Designing a minibinder against an RNA phosphodiesterase

The target is RNA 2',3'-cyclic phosphodiesterase from Methylococcaceae.

Target sequence: MPDTSRLFFALWPDDETRQALARLSQSITAKGFKWVQPHNLHVTLVFLGAVNTDTELLIKQSVADITAQPFSLTFDSLSYWNRPRILCLTSRQPVPNPAAMLVSALEATVADCGLHTDTRPYIPHITLARHARYLPDVKIEPIVWRAEAFCLVESCSEPDGVCYKVRQQWPFIKPTVNPDQ

Starting binder sequence: DEEDEILDAILHDLDGDEFLRMVSRFSGLDVEQINALSDEEWDALMRRFRRAEFGPNADEKLLALQ

Predicted structure:
Amino acid sequence: MPDTSRLFFALWPDDETRQALARLSQSITAKGFKWVQPHNLHVTLVFLGAVNTDTELLIKQSVADITAQPFSLTFDSLSYWNRPRILCLTSRQPVPNPAAMLVSALEATVADCGLHTDTRPYIPHITLARHARYLPDVKIEPIVWRAEAFCLVESCSEPDGVCYKVRQQWPFIKPTVNPDQ
Amino acid sequence: DEEDEILDAILHDLDGDEFLRMVSRFSGLDVEQINALSDEEWDALMRRFRRAEFGPNADEKLLALQ
Repeated sequence: MPDTSRLFFALWPDDETRQALARLSQSITAKGFKWVQPHNLHVTLVFLGAVNTDTELLIKQSVADITAQPFSLTFDSLSYWNRPRILCLTSRQPVPNPAAMLVSALEATVADCGLHTDTRPYIPHITLARHARYLPDVKIEPIVWRAEAFCLVESCSEPDGVCYKVRQQWPFIKPTVNPDQ
Repeated sequence: DEEDEILDAILHDLDGDEFLRMVSRFSGLDVEQINALSDEEWDALMRRFRRAEFGPNADEKLLALQ
């Protein structure tokens, strides 16, 4: 059925954050790991799974009403998740309230559109490498991720592997000068 | 070995986040519980997961992609 797509909501990095993550990945010696290309680095917010075109349109219309404030995530831990064979950055800090509110709003909106939601907490993380086999013995400097928008992203299976396509982006509400002032 | 080859085939088409999310939904386990499974428990879960996602010939199909 060519009218379904694998979709998820995510945070996409700005150039400074992408480059900081790429430098960190390059600094780690771990033979055999398949490193995520810088243009594919992201933080997943809500996984949707396979979504048909009509449901995608409804979701896009419904999330446009979500108002969210900018927030920062601090990734300060290197983690190896052995079963999915990924090396990722995680945070020892609790999820900031604006981030938790955004995820809850997205989950509620997706459920209202007729998709299953996962009630288990999702741990924010940045996958750095696939085919990981161990936790490299490295200390990392914390990386601060400033989030100012969320994205709807398609996950595509290509002959060269997984490919991501940003379908749409919604900016957060910014403190800005009132036009009447 | 063969289990590693099958996992590699799955992870060629899915990123680790998607894979983990699908397994978590299928099993009812969170990431800490999944990472704590013994090799035997993991292999048993993966056989059930692959059969559910790819049908009764899943291992044969996935190995052919390698």

Every structure and effect reported here comes from a computed prediction of the interface, not from measurement.

1. Problem: Relative to the starting binder, our first incumbent, would p.Asp15Phe/p.Asn35Asp be expected to raise or lower binding? Solution: Neither; predicted binding is about the same. In the binder's first helix, Asp15 hydrogen-bonds to target Tyr164, whereas Phe15 rests against target Arg6. In the third helix, Asn35 lies against target Trp81, whereas Asp35 only grazes target Asn82 and Arg83. The binder shifts and trades several first-helix contacts, so gains and losses may cancel. Neither substitution is kept.

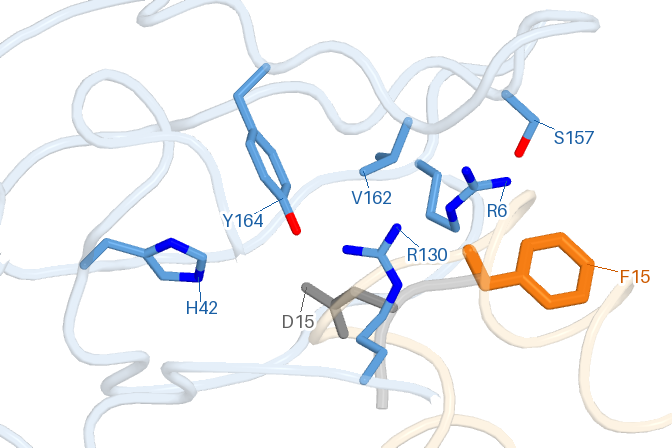
The p.Asp15Phe site, with the old side chain gray, the new one orange, and target residues including Arg6 and Tyr164 blue. Throughout, dashed lines are the polar contacts of just the one model drawn; the text follows the consensus of the predictions, so the two can differ.

2. Problem: In your opinion, does p.Phe19Tyr push predicted affinity up or down? Solution: Down, so the incumbent stays. Phe19, in the binder's second helix, sits against target Pro84, and with tyrosine the binder cannot be placed reliably. The added hydroxyl may be a poor match for a nonpolar contact with the proline ring.

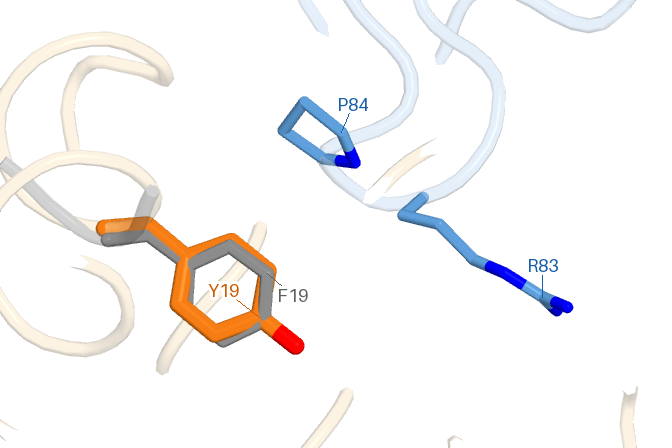
The p.Phe19Tyr substitution beside target Arg83 and Pro84.

3. Problem: Is this binder improved by p.Arg21His? Solution: It appears so in the prediction, and this design becomes the incumbent. Arg21, in the second helix, lies against target Phe47 and forms a salt bridge with target Asp118. His21 keeps only the Phe47 contact. Binder Asp8 also loses target His131, and binder Ser38 loses its backbone hydrogen bond to target Arg83. A compact ring may suit Phe47, but contacts alone do not explain the gain.

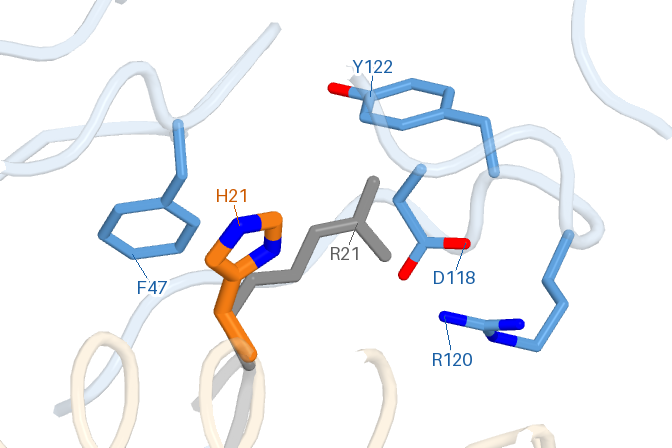
The p.Arg21His substitution with target Phe47, Asp118, Arg120 and Tyr122.

4. Problem: What is the verdict on p.Asn35Gln? Solution: It is predicted to be highly detrimental, and is dropped. Binder Asn35 rests on target Trp81, while the glutamine variant has no dependable bound arrangement. Both side chains end in an amide, which suggests that the extra length is the difficulty.

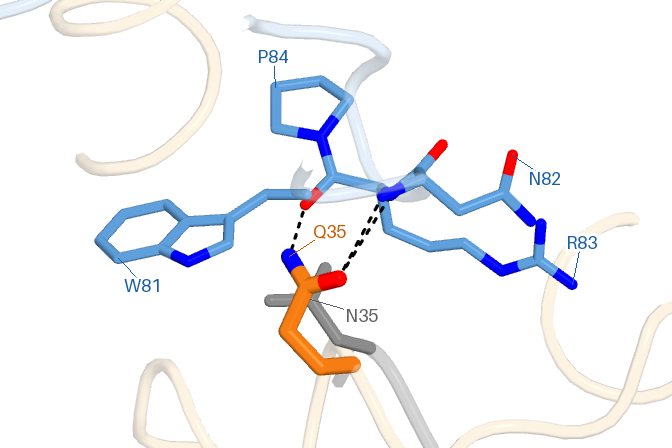
The p.Asn35Gln substitution with target Trp81, Asn82, Arg83 and Pro84.

5. Problem: Relative to the incumbent, is the p.Gly28Glu variant modelled as a tighter or a looser binder? Solution: Tighter, and Glu28 joins His21 in the incumbent. This binder loop position only brushes target Arg120, before and after. Elsewhere, the backbone of binder Asp13 gains a hydrogen bond to target Ser157. A negative charge near the arginine may help at a distance, though no salt bridge appears.

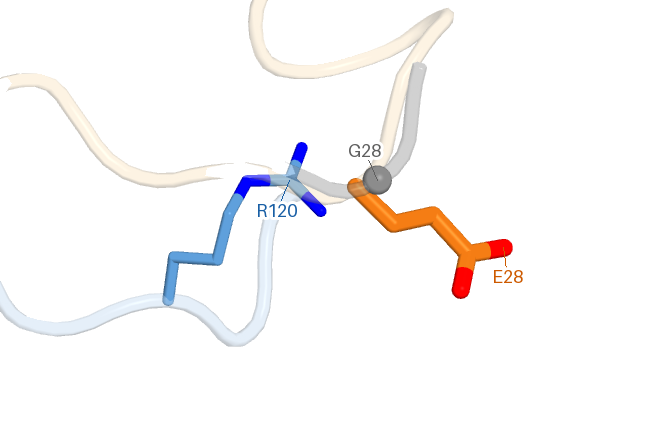
The p.Gly28Glu substitution with target Arg120.

6. Problem: Is the p.Arg25Leu variant predicted to bind less well than the incumbent? Solution: Yes, far less well, and it is set aside. Arg25, in the second helix, leans on target His116, which leucine hardly reaches. Hydrogen bonds from binder Asp13 to target Ser157 and from binder Asp17 to target Thr127 also disappear. The position seems to need arginine's reach, its charge, or both.

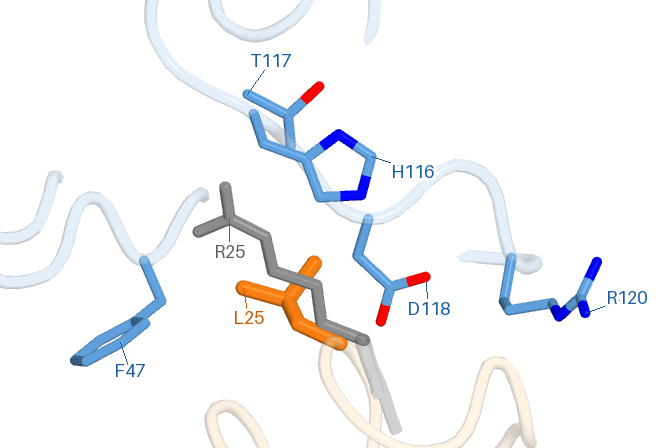
The p.Arg25Leu substitution among target residues including Phe47, His116 and Asp118.

7. Problem: Would p.Asp8Asn/p.Leu37Arg be expected to raise or lower binding relative to the incumbent? Solution: Lower it, most likely by a lot, so neither is kept. In the incumbent, first-helix Asp8 forms salt bridges with target Arg85 and Arg133, and the backbone of loop residue Leu37 hydrogen-bonds to target Arg83. The variant's placement is uncertain. Removing an acid and adding a base could each be unfavorable beside these arginines, but their effects cannot be separated.

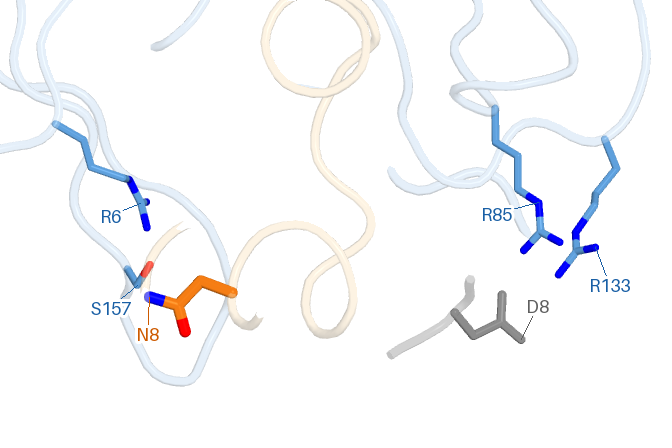
The p.Asp8Asn site, with the variant laid onto the earlier design's pose, among target residues including Arg85 and Arg133.

8. Problem: Would you say p.Asp17Thr moves computed affinity up or down? Solution: Down, and the incumbent stands. Asp17, in the second helix, hydrogen-bonds to target His125 and Thr127. Threonine instead nestles against target Trp81, Ile123 and His125 without those bonds. The binder shifts, gaining contacts near its N terminus but losing others, including its Asp8 salt bridge to target Arg85. The carboxylate may help set the binder's position.

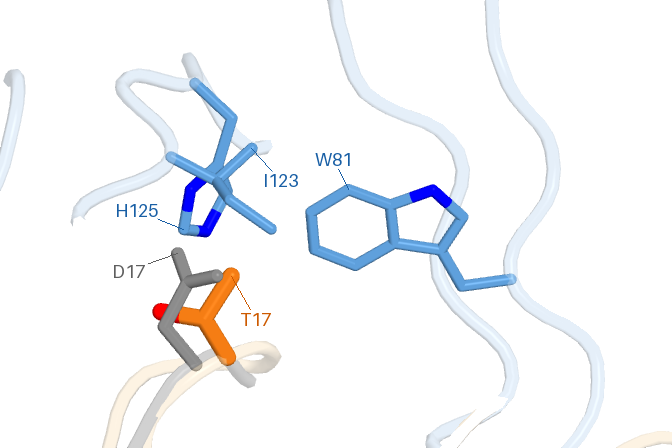
The p.Asp17Thr site, with the old binder laid onto the new pose, beside target Trp81, Ile123 and His125.

9. Problem: Does p.Asn35Val improve this binder? Solution: It appears not; predicted binding worsens greatly, and Asn35 stays. Where the incumbent sets Asn35 against target Trp81, the valine variant yields no trustworthy complex. Valine is nonpolar and branches close to the backbone, so it may fit poorly here or unsettle the third helix.

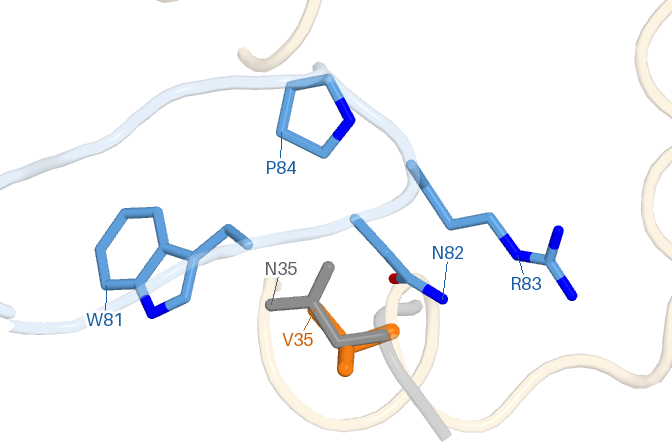
The p.Asn35Val substitution beside the target stretch from Trp81 to Pro84.

10. Problem: Your verdict on p.Asp13Glu/p.Glu18Asp? Solution: Neutral in the prediction, so the incumbent is unchanged. Binder residue 13 bonds to target Ser157 through its backbone with either acid. In the second helix, Asp18 preserves Glu18's salt bridge to target Arg6 and hydrogen bond to target Ser155, but loses contact with target Phe47. Binder Arg25 gains a hydrogen bond to the backbone of target Leu48. Conserving the charges and polar contacts may be why the pair is tolerated.

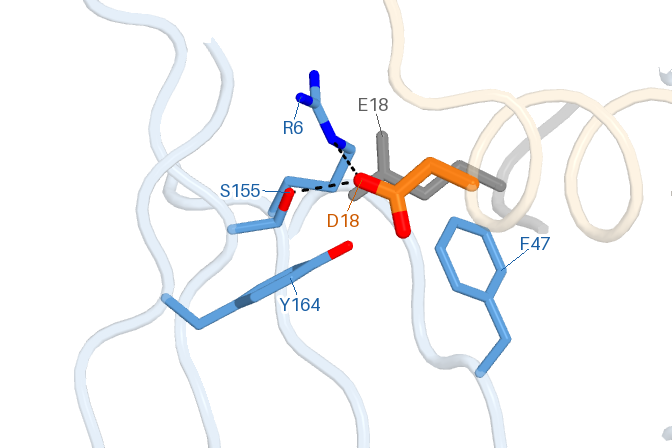
The p.Glu18Asp substitution with target Arg6, Phe47, Ser155 and Tyr164.

11. Problem: Compared with the incumbent, is the p.Leu20Lys variant expected to be tighter or looser? Solution: Much looser, as modelled, and it is discarded. Leu20, in the second helix, fits against target Trp81 and Pro84. With lysine, no convincing binding arrangement emerges. Burying a charge against those largely nonpolar rings is probably costly.

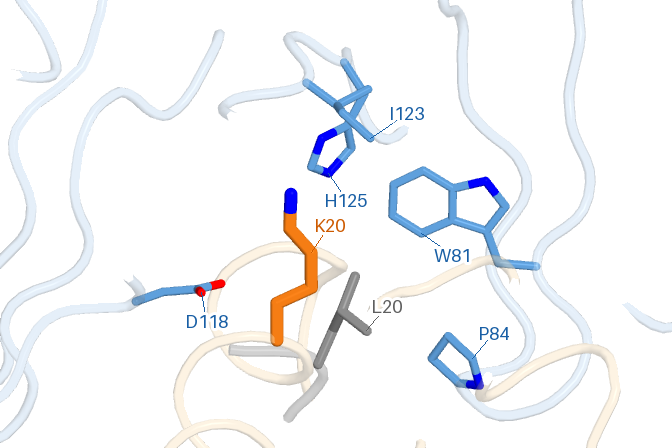
The p.Leu20Lys substitution among target residues including Trp81, Pro84 and Ile123.

12. Problem: Does the p.Ile34Glu variant bind less well than the incumbent in the prediction? Solution: Yes, by a wide margin, so Ile34 remains. This third-helix residue lies against target Arg83, and the glutamate variant cannot be positioned with confidence. An acid beside an arginine can look attractive, but arginine also has a hydrocarbon stem, and nonpolar packing may matter more here.

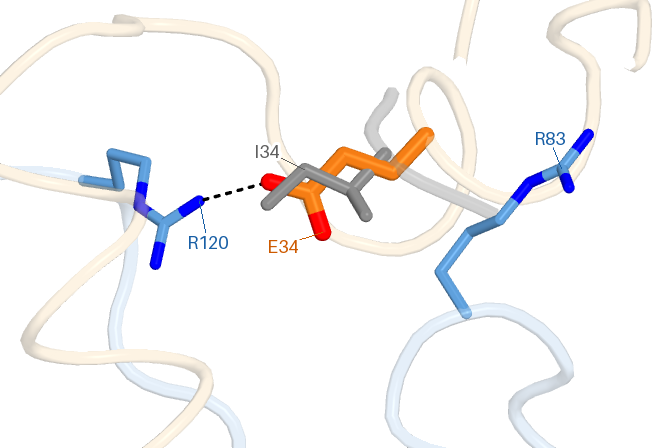
The p.Ile34Glu substitution with target Arg83 and Arg120.

13. Problem: Relative to the incumbent, should we expect p.His12Met/p.Asp15Tyr to raise or lower binding? Solution: Raise it, with a large predicted gain, and both enter the incumbent. In the first helix, His12 has no consistent partner, whereas Met12 settles against target Pro84 and Arg85. Asp15 touches target Arg130 and Val162 and hydrogen-bonds to Tyr164, whereas Tyr15 rests on target Arg6. The binder shifts: its Asp13 gains a salt bridge to target Lys34 and a hydrogen bond to target His131, and its Leu14 backbone bonds to target Ser157. Binder Asp4, Leu7 and Leu11 let go of target Arg85. The new packing may seat the helix better, but neither substitution can take the credit alone. Phe15 also reaches Arg6 in design 1, in a different pairing, without a net gain.

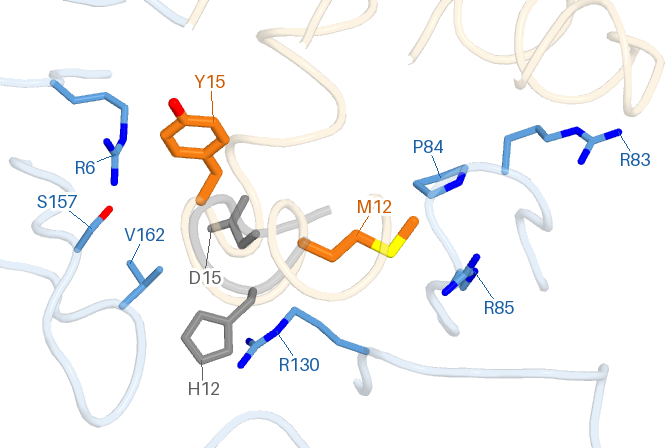
The p.His12Met/p.Asp15Tyr substitutions among target residues including Arg6, Pro84 and Arg85.

14. Problem: Which way do you think p.Ala9Glu pushes predicted affinity? Solution: Neither direction, it seems, and it is not adopted. First-helix Ala9 skims target Arg85 and His131, while glutamate makes fuller contact with His131. It forms no salt bridge, and the extra contact apparently adds little.

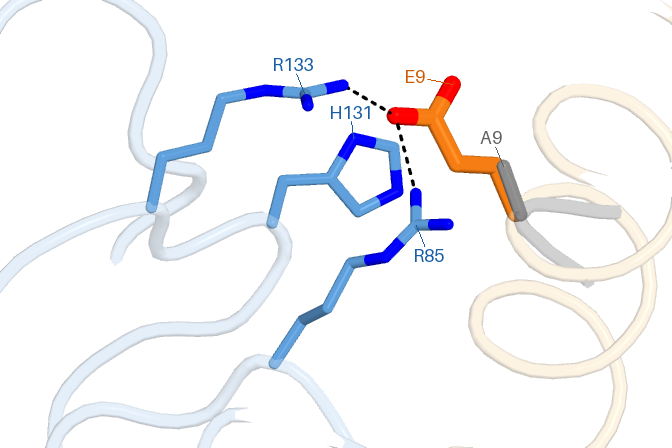
The p.Ala9Glu substitution with target Arg85, His131 and Arg133.

15. Problem: Is the binder, now carrying Met12 and Tyr15, improved by p.Asn35Gln? Solution: It appears not; predicted binding worsens, and the incumbent holds. This time Gln35 keeps the contact with target Trp81, adds one with target Arg83, and hydrogen-bonds to the target backbone at Asn82 and Arg83. Binder Asp8 and Met12 lose target Arg85 as binder Glu5 gains it, and binder Met12 and Asp13 pick up target Arg130. The local contacts do not explain the decline, though fitting the longer side chain may carry a cost elsewhere.

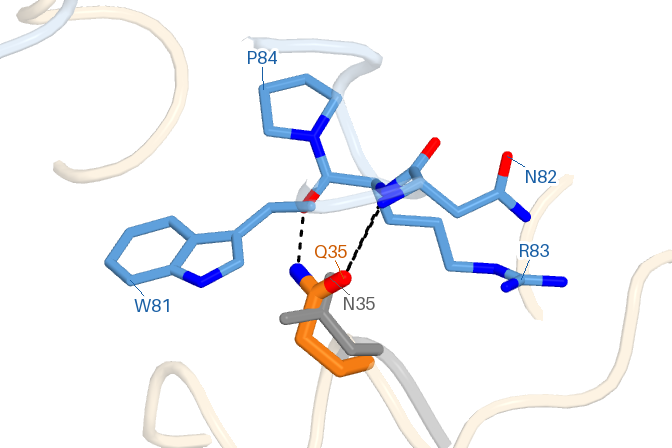
The p.Asn35Gln substitution beside target Trp81, Asn82, Arg83 and Pro84.

The best overall is design 13, which carries p.His12Met/p.Asp15Tyr/p.Arg21His/p.Gly28Glu. Its interface is confidently modelled, and it is predicted to bind far better than the starting binder.

Final binder sequence: DEEDEILDAILMDLYGDEFLHMVSRFSELDVEQINALSDEEWDALMRRFRRAEFGPNADEKLLALQ

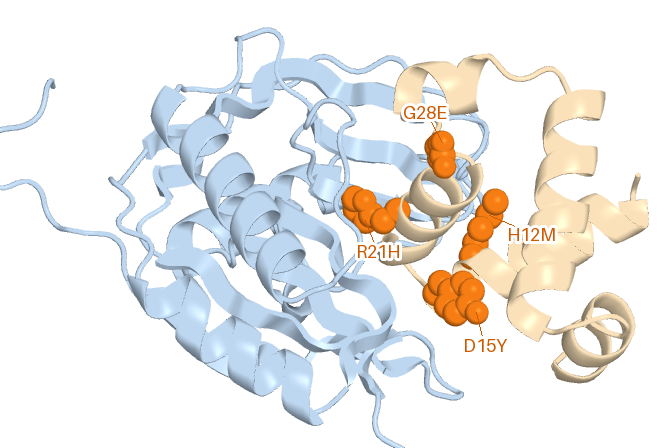
The whole final complex, with the target pale blue, the binder pale orange, and side chains that differ from the start as orange spheres.

For this target, the predictions favor a second helix that combines nonpolar packing with well-placed polar groups. Binder Phe19 and Leu20 cover the target's Trp81 and Pro84 patch, while binder His21 and Met22 meet target Phe47. Binder Arg25 reaches target His116 and the backbone of Phe47 and Leu48. Aspartate is preferred to threonine at binder position 17, by target His42 and Thr127, and an acid at 18 bonds to target Ser155, with some apparent latitude in length.

In the first helix, the predictions favor Met12 and Tyr15 together, against target Pro84, Arg85 and Arg6, with binder Asp8 and Asp13 pairing with target Arg85 and Lys34. Further along the binder, they favor glutamate at loop position 28, nonpolar Ile34 against target Arg83, and the short, polar Asn35 against target Trp81.

They disfavor a hydroxyl on binder Phe19, lysine at 20, leucine at 25, glutamate at 34, and glutamine or valine at 35. They also weigh against neutralizing Asp8 while adding arginine at 37, two positions that face target arginines.